Student: A phenylalanine stands out as the only aromatic residue in this target site, which lies mostly on the strands of a DUF3862 domain-containing protein from Paenibacillus. The binder is a nanobody, numbered sequentially rather than by an antibody scheme.

Target: MESPSGNTGSAEKVEITKEKYDKINNGMTYKEIIKIVGGKGETITETGEEGSDLHGIGVMYRGKGEVGASATFIFVGDKLQAKSQFGLQ

Starting nanobody: QVQLQESGGGLVQPGGSLRLSCSASGSTSGIYTMGWYRQALGKQRELVANIDKDGSATYIDSVKGRFTISRDNAKNMVYLQMNSLKPEDTAVYFCNALQIFSPDGTLFSVYWGQGTQVTVSS

In silico complex, binder last:
Amino acid sequence: MESPSGNTGSAEKVEITKEKYDKINNGMTYKEIIKIVGGKGETITETGEEGSDLHGIGVMYRGKGEVGASATFIFVGDKLQAKSQFGLQ
Amino acid sequence: QVQLQESGGGLVQPGGSLRLSCSASGSTSGIYTMGWYRQALGKQRELVANIDKDGSATYIDSVKGRFTISRDNAKNMVYLQMNSLKPEDTAVYFCNALQIFSPDGTLFSVYWGQGTQVTVSS
């Protein structure tokens, strides 16, 4: 039996490519990264109070490439401080 | 656990220079990015500069050409050379470190120092 139909109102899941990952540099905001990748990632780690300058978040995107391909971006005070990836193509 | 200690703040006239230092101690393996943020009275803390373990640095526009961040990985030190200081640079300057524990970057900690006051006044 099907999934009906009517419950697929969201856009397709965003996946990051190696090309898009390479365009992302430290100092960028999450909003800028969303524009490059085409959507929000999954917040996987959060520290500090939301809205404070001490707030740190880790965001993950699934990626195209090897099985389990992904990228992780760590923001402190809404500025990218580190990025890493596995298996992106 | 990582402890960060800043030094080098003080009172300086406009056009003057200061050099801030920050040392990281404790369990410092895995420190990836170190940097400086500042907080002026009544404002939110803002990034000034950061530097990764490979020496790649990022600056906000208002300090480019005047401030230089550098790092000694062997000593776990980060420095901020501040030249051509202006009254608007007056703030508490905080050292920051990002420590990453996993190869995929999913486990990390963020550390802050207690801050050092920089005052630029005639």

Tutor: The structures and outcomes here are all computational, so each change in binding is predicted, not measured. Each round mutates the parent, the best design so far.

Student: What do Tyr32Trp in the nanobody's CDR1 loop and Leu98Met and Asp104Gly in CDR3 do?

Tutor: The calculation disfavors them. Neither the starting design nor this variant has a reliable placement on the target, so contacts cannot explain why.

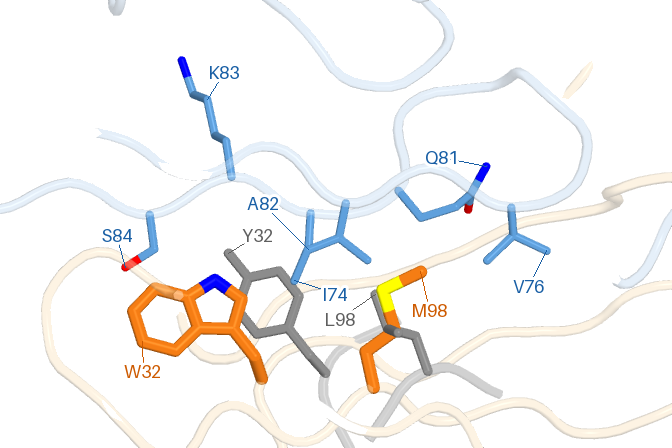
Leu98Met and Tyr32Trp with target Ile74, Gln81 and Ala82, showing old side chains in gray, new ones in orange and target residues in blue. These views use one predicted model apiece and draw its polar contacts as dashes; the text follows the consensus of the predictions, so the two can differ.

Student: And Pro103Arg with Gly105Ser, in CDR3?

Tutor: Predicted binding improves, and this becomes the parent. A credible pose appears, with Ser105 brushing target Thr72, Ile74 and Ser84, though Arg103 finds no lasting partner. Replacing a rigid proline and a flexible glycine may reshape the loop.

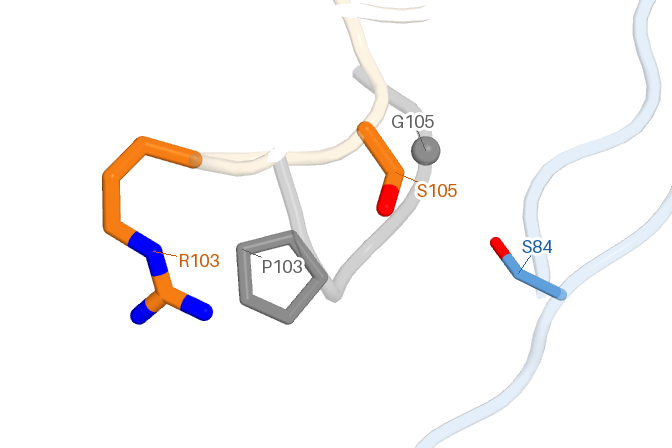
Gly105Ser and Pro103Arg with target Ser84.

Student: How about Thr33Arg, Asp52Trp and Val110Ala?

Tutor: That variant is predicted to bind much more weakly, and its placement becomes uncertain. In the parent, Thr33 hydrogen-bonds to the backbone of target Gln81, Asp52 in CDR2 grazes target Asn26, and Val110 rests on target Thr47 and Val76. Arginine and tryptophan may crowd the interface, while alanine offers less hydrophobic surface.

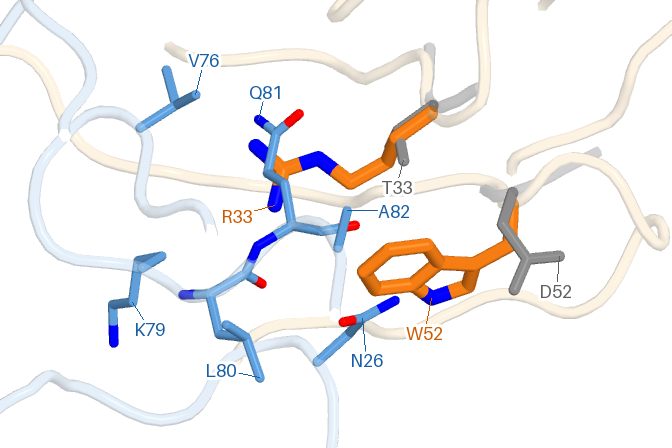
Asp52Trp and Thr33Arg, laid onto the parent's pose, with target Asn26 and Gln81.

Student: What about Tyr32Glu, Leu98Ile and Phe101Leu?

Tutor: They are strongly favored by the calculation and carried forward. Glu32 lies against target Ala82, as tyrosine did. Ile98 keeps leucine's contacts with target Ile74 and Gln81 and adds Ala82, so its branched shape may fit better. Leu101 skims target Thr47. The pose also shifts, letting the binder's Asn50 hydrogen-bond to target Gln81, and no single mutation can take the credit.

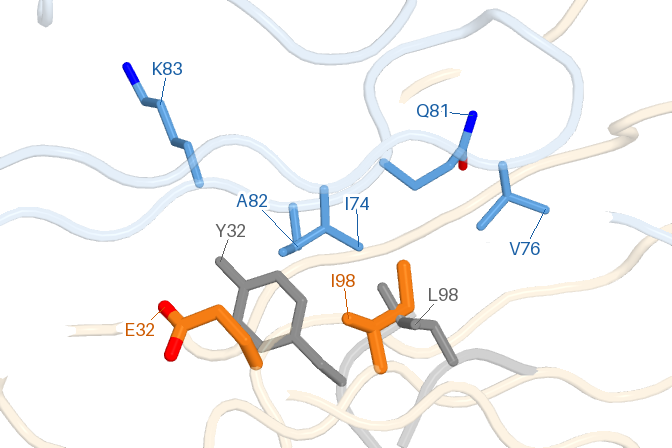
Leu98Ile and Tyr32Glu with target Ile74, Gln81 and Ala82.

Student: Suppose Glu32Tyr and Leu101Phe restore those aromatics, alongside Leu107Ser?

Tutor: Predicted binding is greatly reduced, with no dependable pose. The parent's Glu32 meets target Ala82, and both leucines only graze target Thr47, which hardly explains so large a drop.

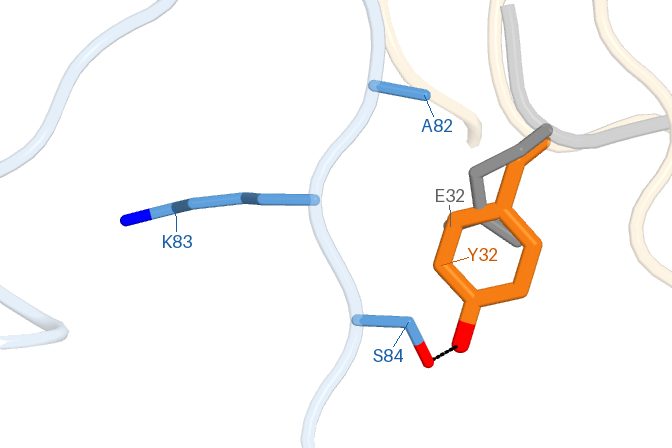
Glu32Tyr with target Ala82, Lys83 and Ser84.

Student: What happens with Asn50Phe, Ser105Tyr and Ser109Asn?

Tutor: Predicted binding is essentially unchanged, so the parent stays. In a shifted pose, Phe50 trades the hydrogen bond to target Gln81 for packing against it and Asn26. Tyr105 gives up serine's bonds to target Thr72 and Ser84 but spreads across them, Ile74, Ala82 and Lys83. Asn109 loses a faint touch on target Thr47. Added packing may offset the lost bonds.

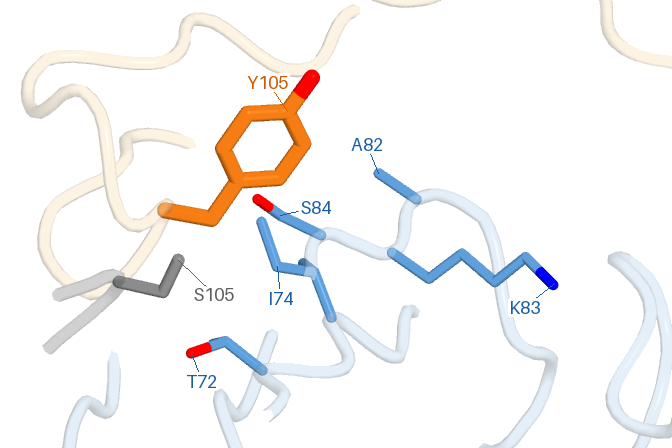
Ser105Tyr with target Thr72, Ile74 and Ser84.

Student: And Glu32Pro with Asp104Pro?

Tutor: The calculation finds little difference, and the parent is retained. Pro32 only brushes target Ala82 and Lys83, while Pro104 drops aspartate's light contact with target Ser70 and Thr72. Neither acidic side chain seems essential here.

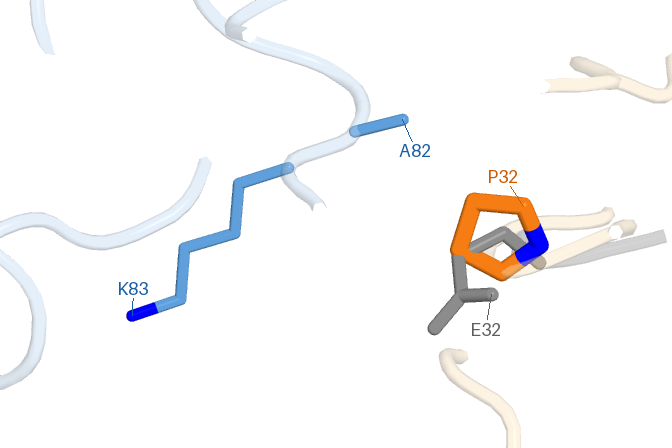
Glu32Pro with target Ala82 and Lys83.

Student: How do Asn50Thr, Asp104Glu and Val110Asp fare?

Tutor: They are computed to be highly unfavorable, leaving the pose unresolved. The parent's Val110 sits against target Glu46 and Val76, where aspartate would put negative charge beside an acid and a hydrophobic group. That is a plausible cause, but shortening Asn50 may also cost its bond to target Gln81.

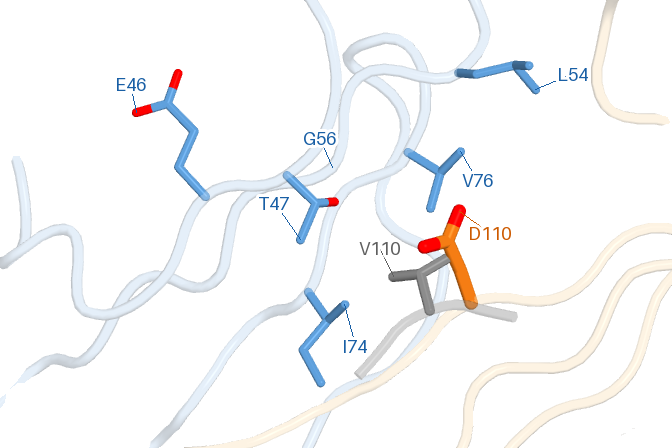
Val110Asp with target Glu46 and Val76.

Student: What of Arg103Pro, Leu107Ser and Ser109Glu?

Tutor: This design is predicted to bind far more weakly. Arg103 in the parent leans on target Phe86, the site's aromatic residue, a natural partner for arginine's flat, charged end. None of the new residues holds a contact, and the binder's Phe108 loses its backbone hydrogen bond with target Thr47, suggesting the loop loosens.

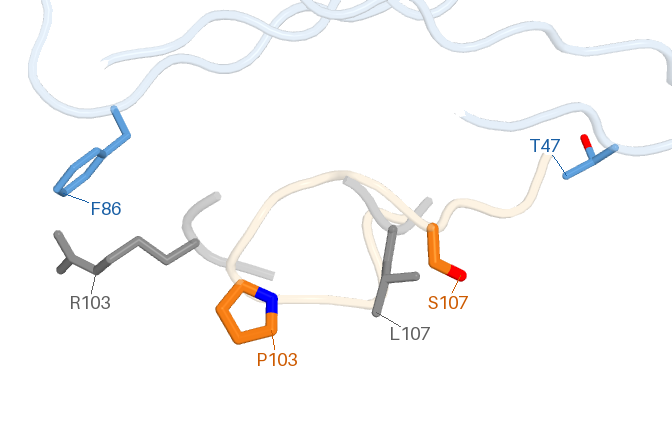
Arg103Pro and Leu107Ser with target Thr47 and Phe86.

Student: And Asn50Thr, Ser105Phe and Phe108Tyr?

Tutor: The calculation disfavors the set. The pose shifts, Thr50 bonds to target Asn26 instead of Gln81, and Phe105 replaces serine's hydrogen bonds with packing. Phe108 covers a broad patch including target Thr45, Gly56, Ile57, Gly58 and Ile74. Tyr108 hydrogen-bonds to target Thr45 and Gly58 but covers less and loses the backbone bond with Thr47, perhaps a poor exchange.

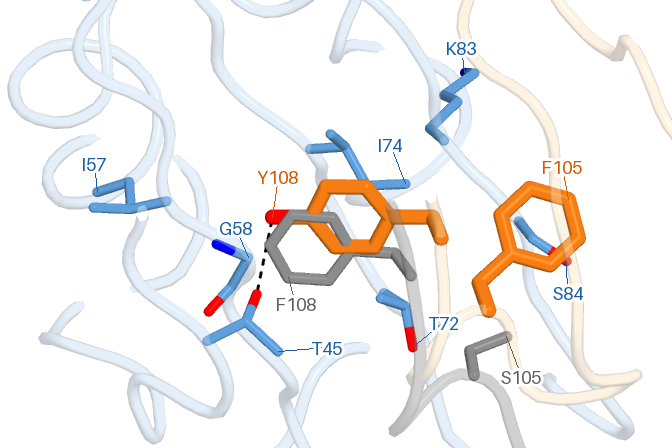
Phe108Tyr and Ser105Phe with target Thr45, Gly58 and Ile74.

Student: What comes of Glu32Tyr, Thr33Ile and Arg103Lys?

Tutor: Predicted binding falls sharply, and no trustworthy pose emerges. Isoleucine adds bulk where Thr33 fits against target Gln81, and lysine keeps arginine's charge without its flat face for target Phe86. Either could matter, as could the tyrosine.

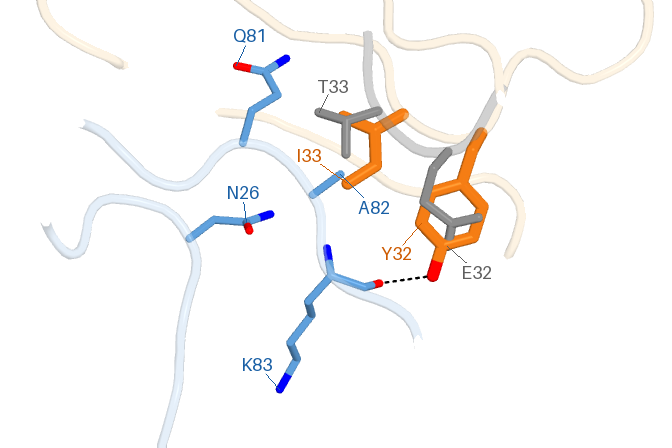
Thr33Ile and Glu32Tyr with target Gln81 and Ala82.

Student: How about Ile100Thr with Arg103Gly?

Tutor: The pair is strongly disfavored by the calculation and cannot be placed reliably. The parent's Ile100 rests on target Ser84 and its Arg103 on target Phe86, so shrinking both probably strips packing from that strand.

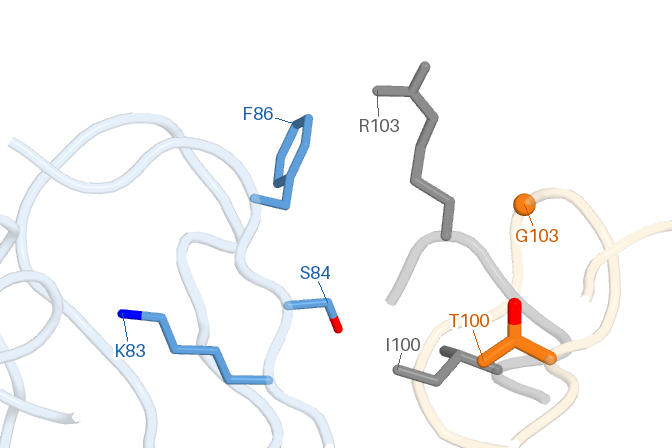
Ile100Thr and Arg103Gly with target Ser84 and Phe86.

Student: And Ile98Leu, Arg103Val and Phe108Val?

Tutor: Much weaker binding is predicted, with no settled pose. Valine is probably too short to reach target Phe86 as Arg103 does, or to cover the patch under Phe108. Target glycines there leave the strand exposed, which should suit a broad ring. Leucine's share is unclear.

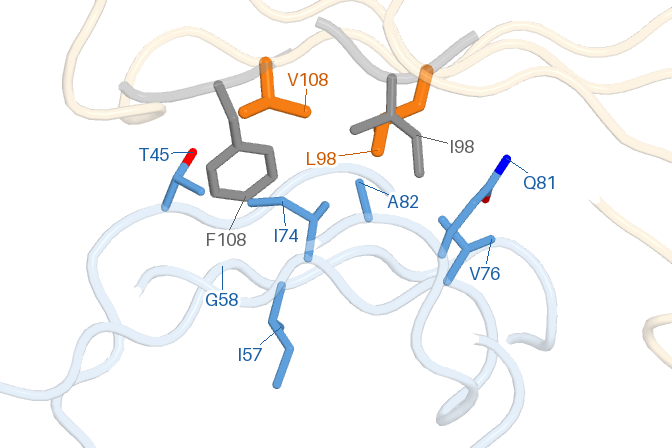
Phe108Val and Ile98Leu with target Gly58, Ile74 and Ala82.

Student: What about Phe108Leu with Ser109Tyr?

Tutor: This is computed to be very unfavorable, and the placement is uncertain. Leucine is hydrophobic but lacks the flat face Phe108 lays over target Gly58 and Ile74. Tyrosine also adds bulk where Ser109 just skims target Thr47, so the ring's loss is not isolated.

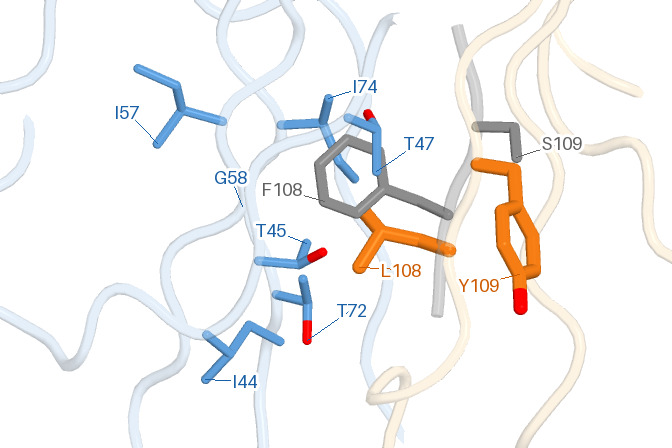
Phe108Leu and Ser109Tyr with target Thr47, Gly58 and Ile74.

Student: And Ile98Thr with Ile100Glu?

Tutor: Predicted binding is heavily reduced, without a convincing pose. The parent's isoleucines lie against target Ile74, Gln81, Ala82 and Ser84. Polar or charged replacements are probably costly to bury on that partly hydrophobic surface.

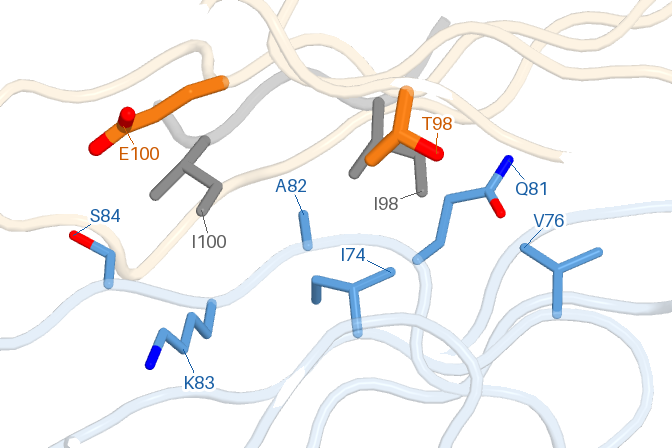
Ile98Thr and Ile100Glu with target Ile74, Ala82 and Ser84.

Student: What do Thr33Ala, Thr106Ala and Ser109Glu do?

Tutor: The variant is predicted to bind much more tightly and becomes the parent. Ala33 gives up threonine's bond to the backbone of target Gln81 and nestles against Ala82, while the binder's Asn50 now bonds to that backbone. Where Thr106 merely grazed target Ile44, Ala106 packs against target Gly58 and Val59 and makes a backbone hydrogen bond to Thr45. Glu109 has no steady partner. Smaller side chains may let the shifted pose sit closer, though none is tested alone.

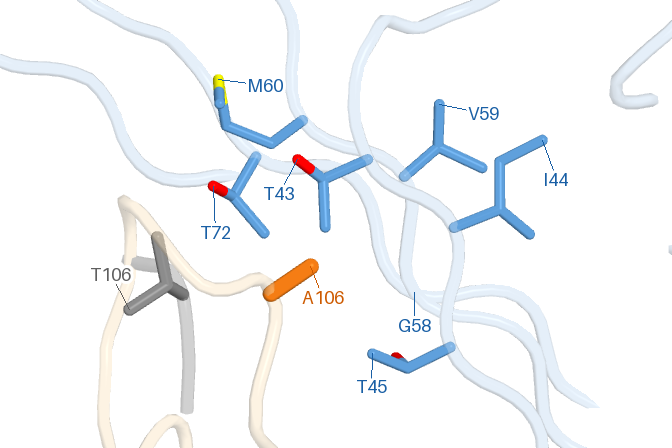
Thr106Ala with target Thr45, Gly58 and Val59.

Student: And Gly35Phe, Ala106Leu and Phe108Met?

Tutor: They are strongly disfavored by the calculation, and the pose becomes unreliable. The parent's Gly35 just reaches target Gln81 and its Ala106 sits against target Gly58, so larger residues may not fit. Flexible methionine may also cover the strand less well than Phe108.

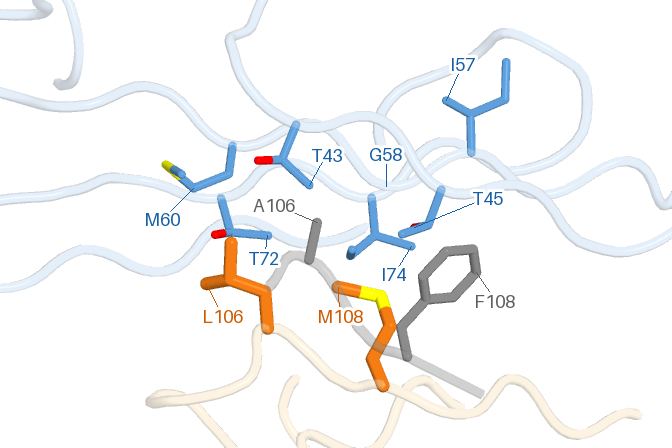
Phe108Met and Ala106Leu, laid onto the parent's pose, with target Thr45, Gly58 and Ile74.

Student: Which design is best overall?

Tutor: The one carrying Tyr32Glu, Thr33Ala, Leu98Ile, Phe101Leu, Pro103Arg, Gly105Ser, Thr106Ala and Ser109Glu. It is predicted to bind far more tightly than the start, with a confidently modelled interface.

Final nanobody: QVQLQESGGGLVQPGGSLRLSCSASGSTSGIEAMGWYRQALGKQRELVANIDKDGSATYIDSVKGRFTISRDNAKNMVYLQMNSLKPEDTAVYFCNAIQILSRDSALFEVYWGQGTQVTVSS

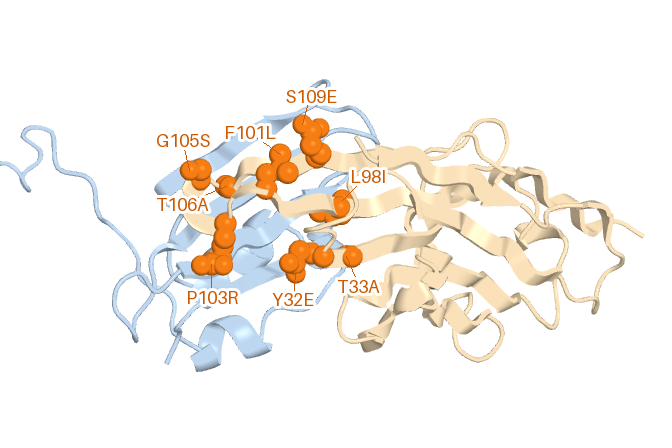
The final complex, with the target pale blue, the binder pale orange and side chains that differ from the start as orange spheres.

Student: So what does this target want from a binder?

Tutor: The predictions favor a CDR3 lying across its strands. Phe108 covers target Gly56 to Gly58 and Ile74, with small Ala106 nearby. Hydrophobic Ile98, Ile100 and Val110 meet target Ile74, Val76 and Ala82. Arg103 lies against target Phe86 and hydrogen-bonds to Ser70 and Thr72.

Elsewhere, the binder's Ala33 fits against target Ala82, and its polar Tyr37, Asn50 and Asn96 hydrogen-bond to target Gln81. Framework residues Arg45 and Trp112 cover target Leu54.

The calculations argue against replacing binder Phe108 or Arg103, putting polar groups at 98, 100 or 110, and adding bulk at 33, 35 or 106. Because mutations always come in groups, these preferences remain inferences.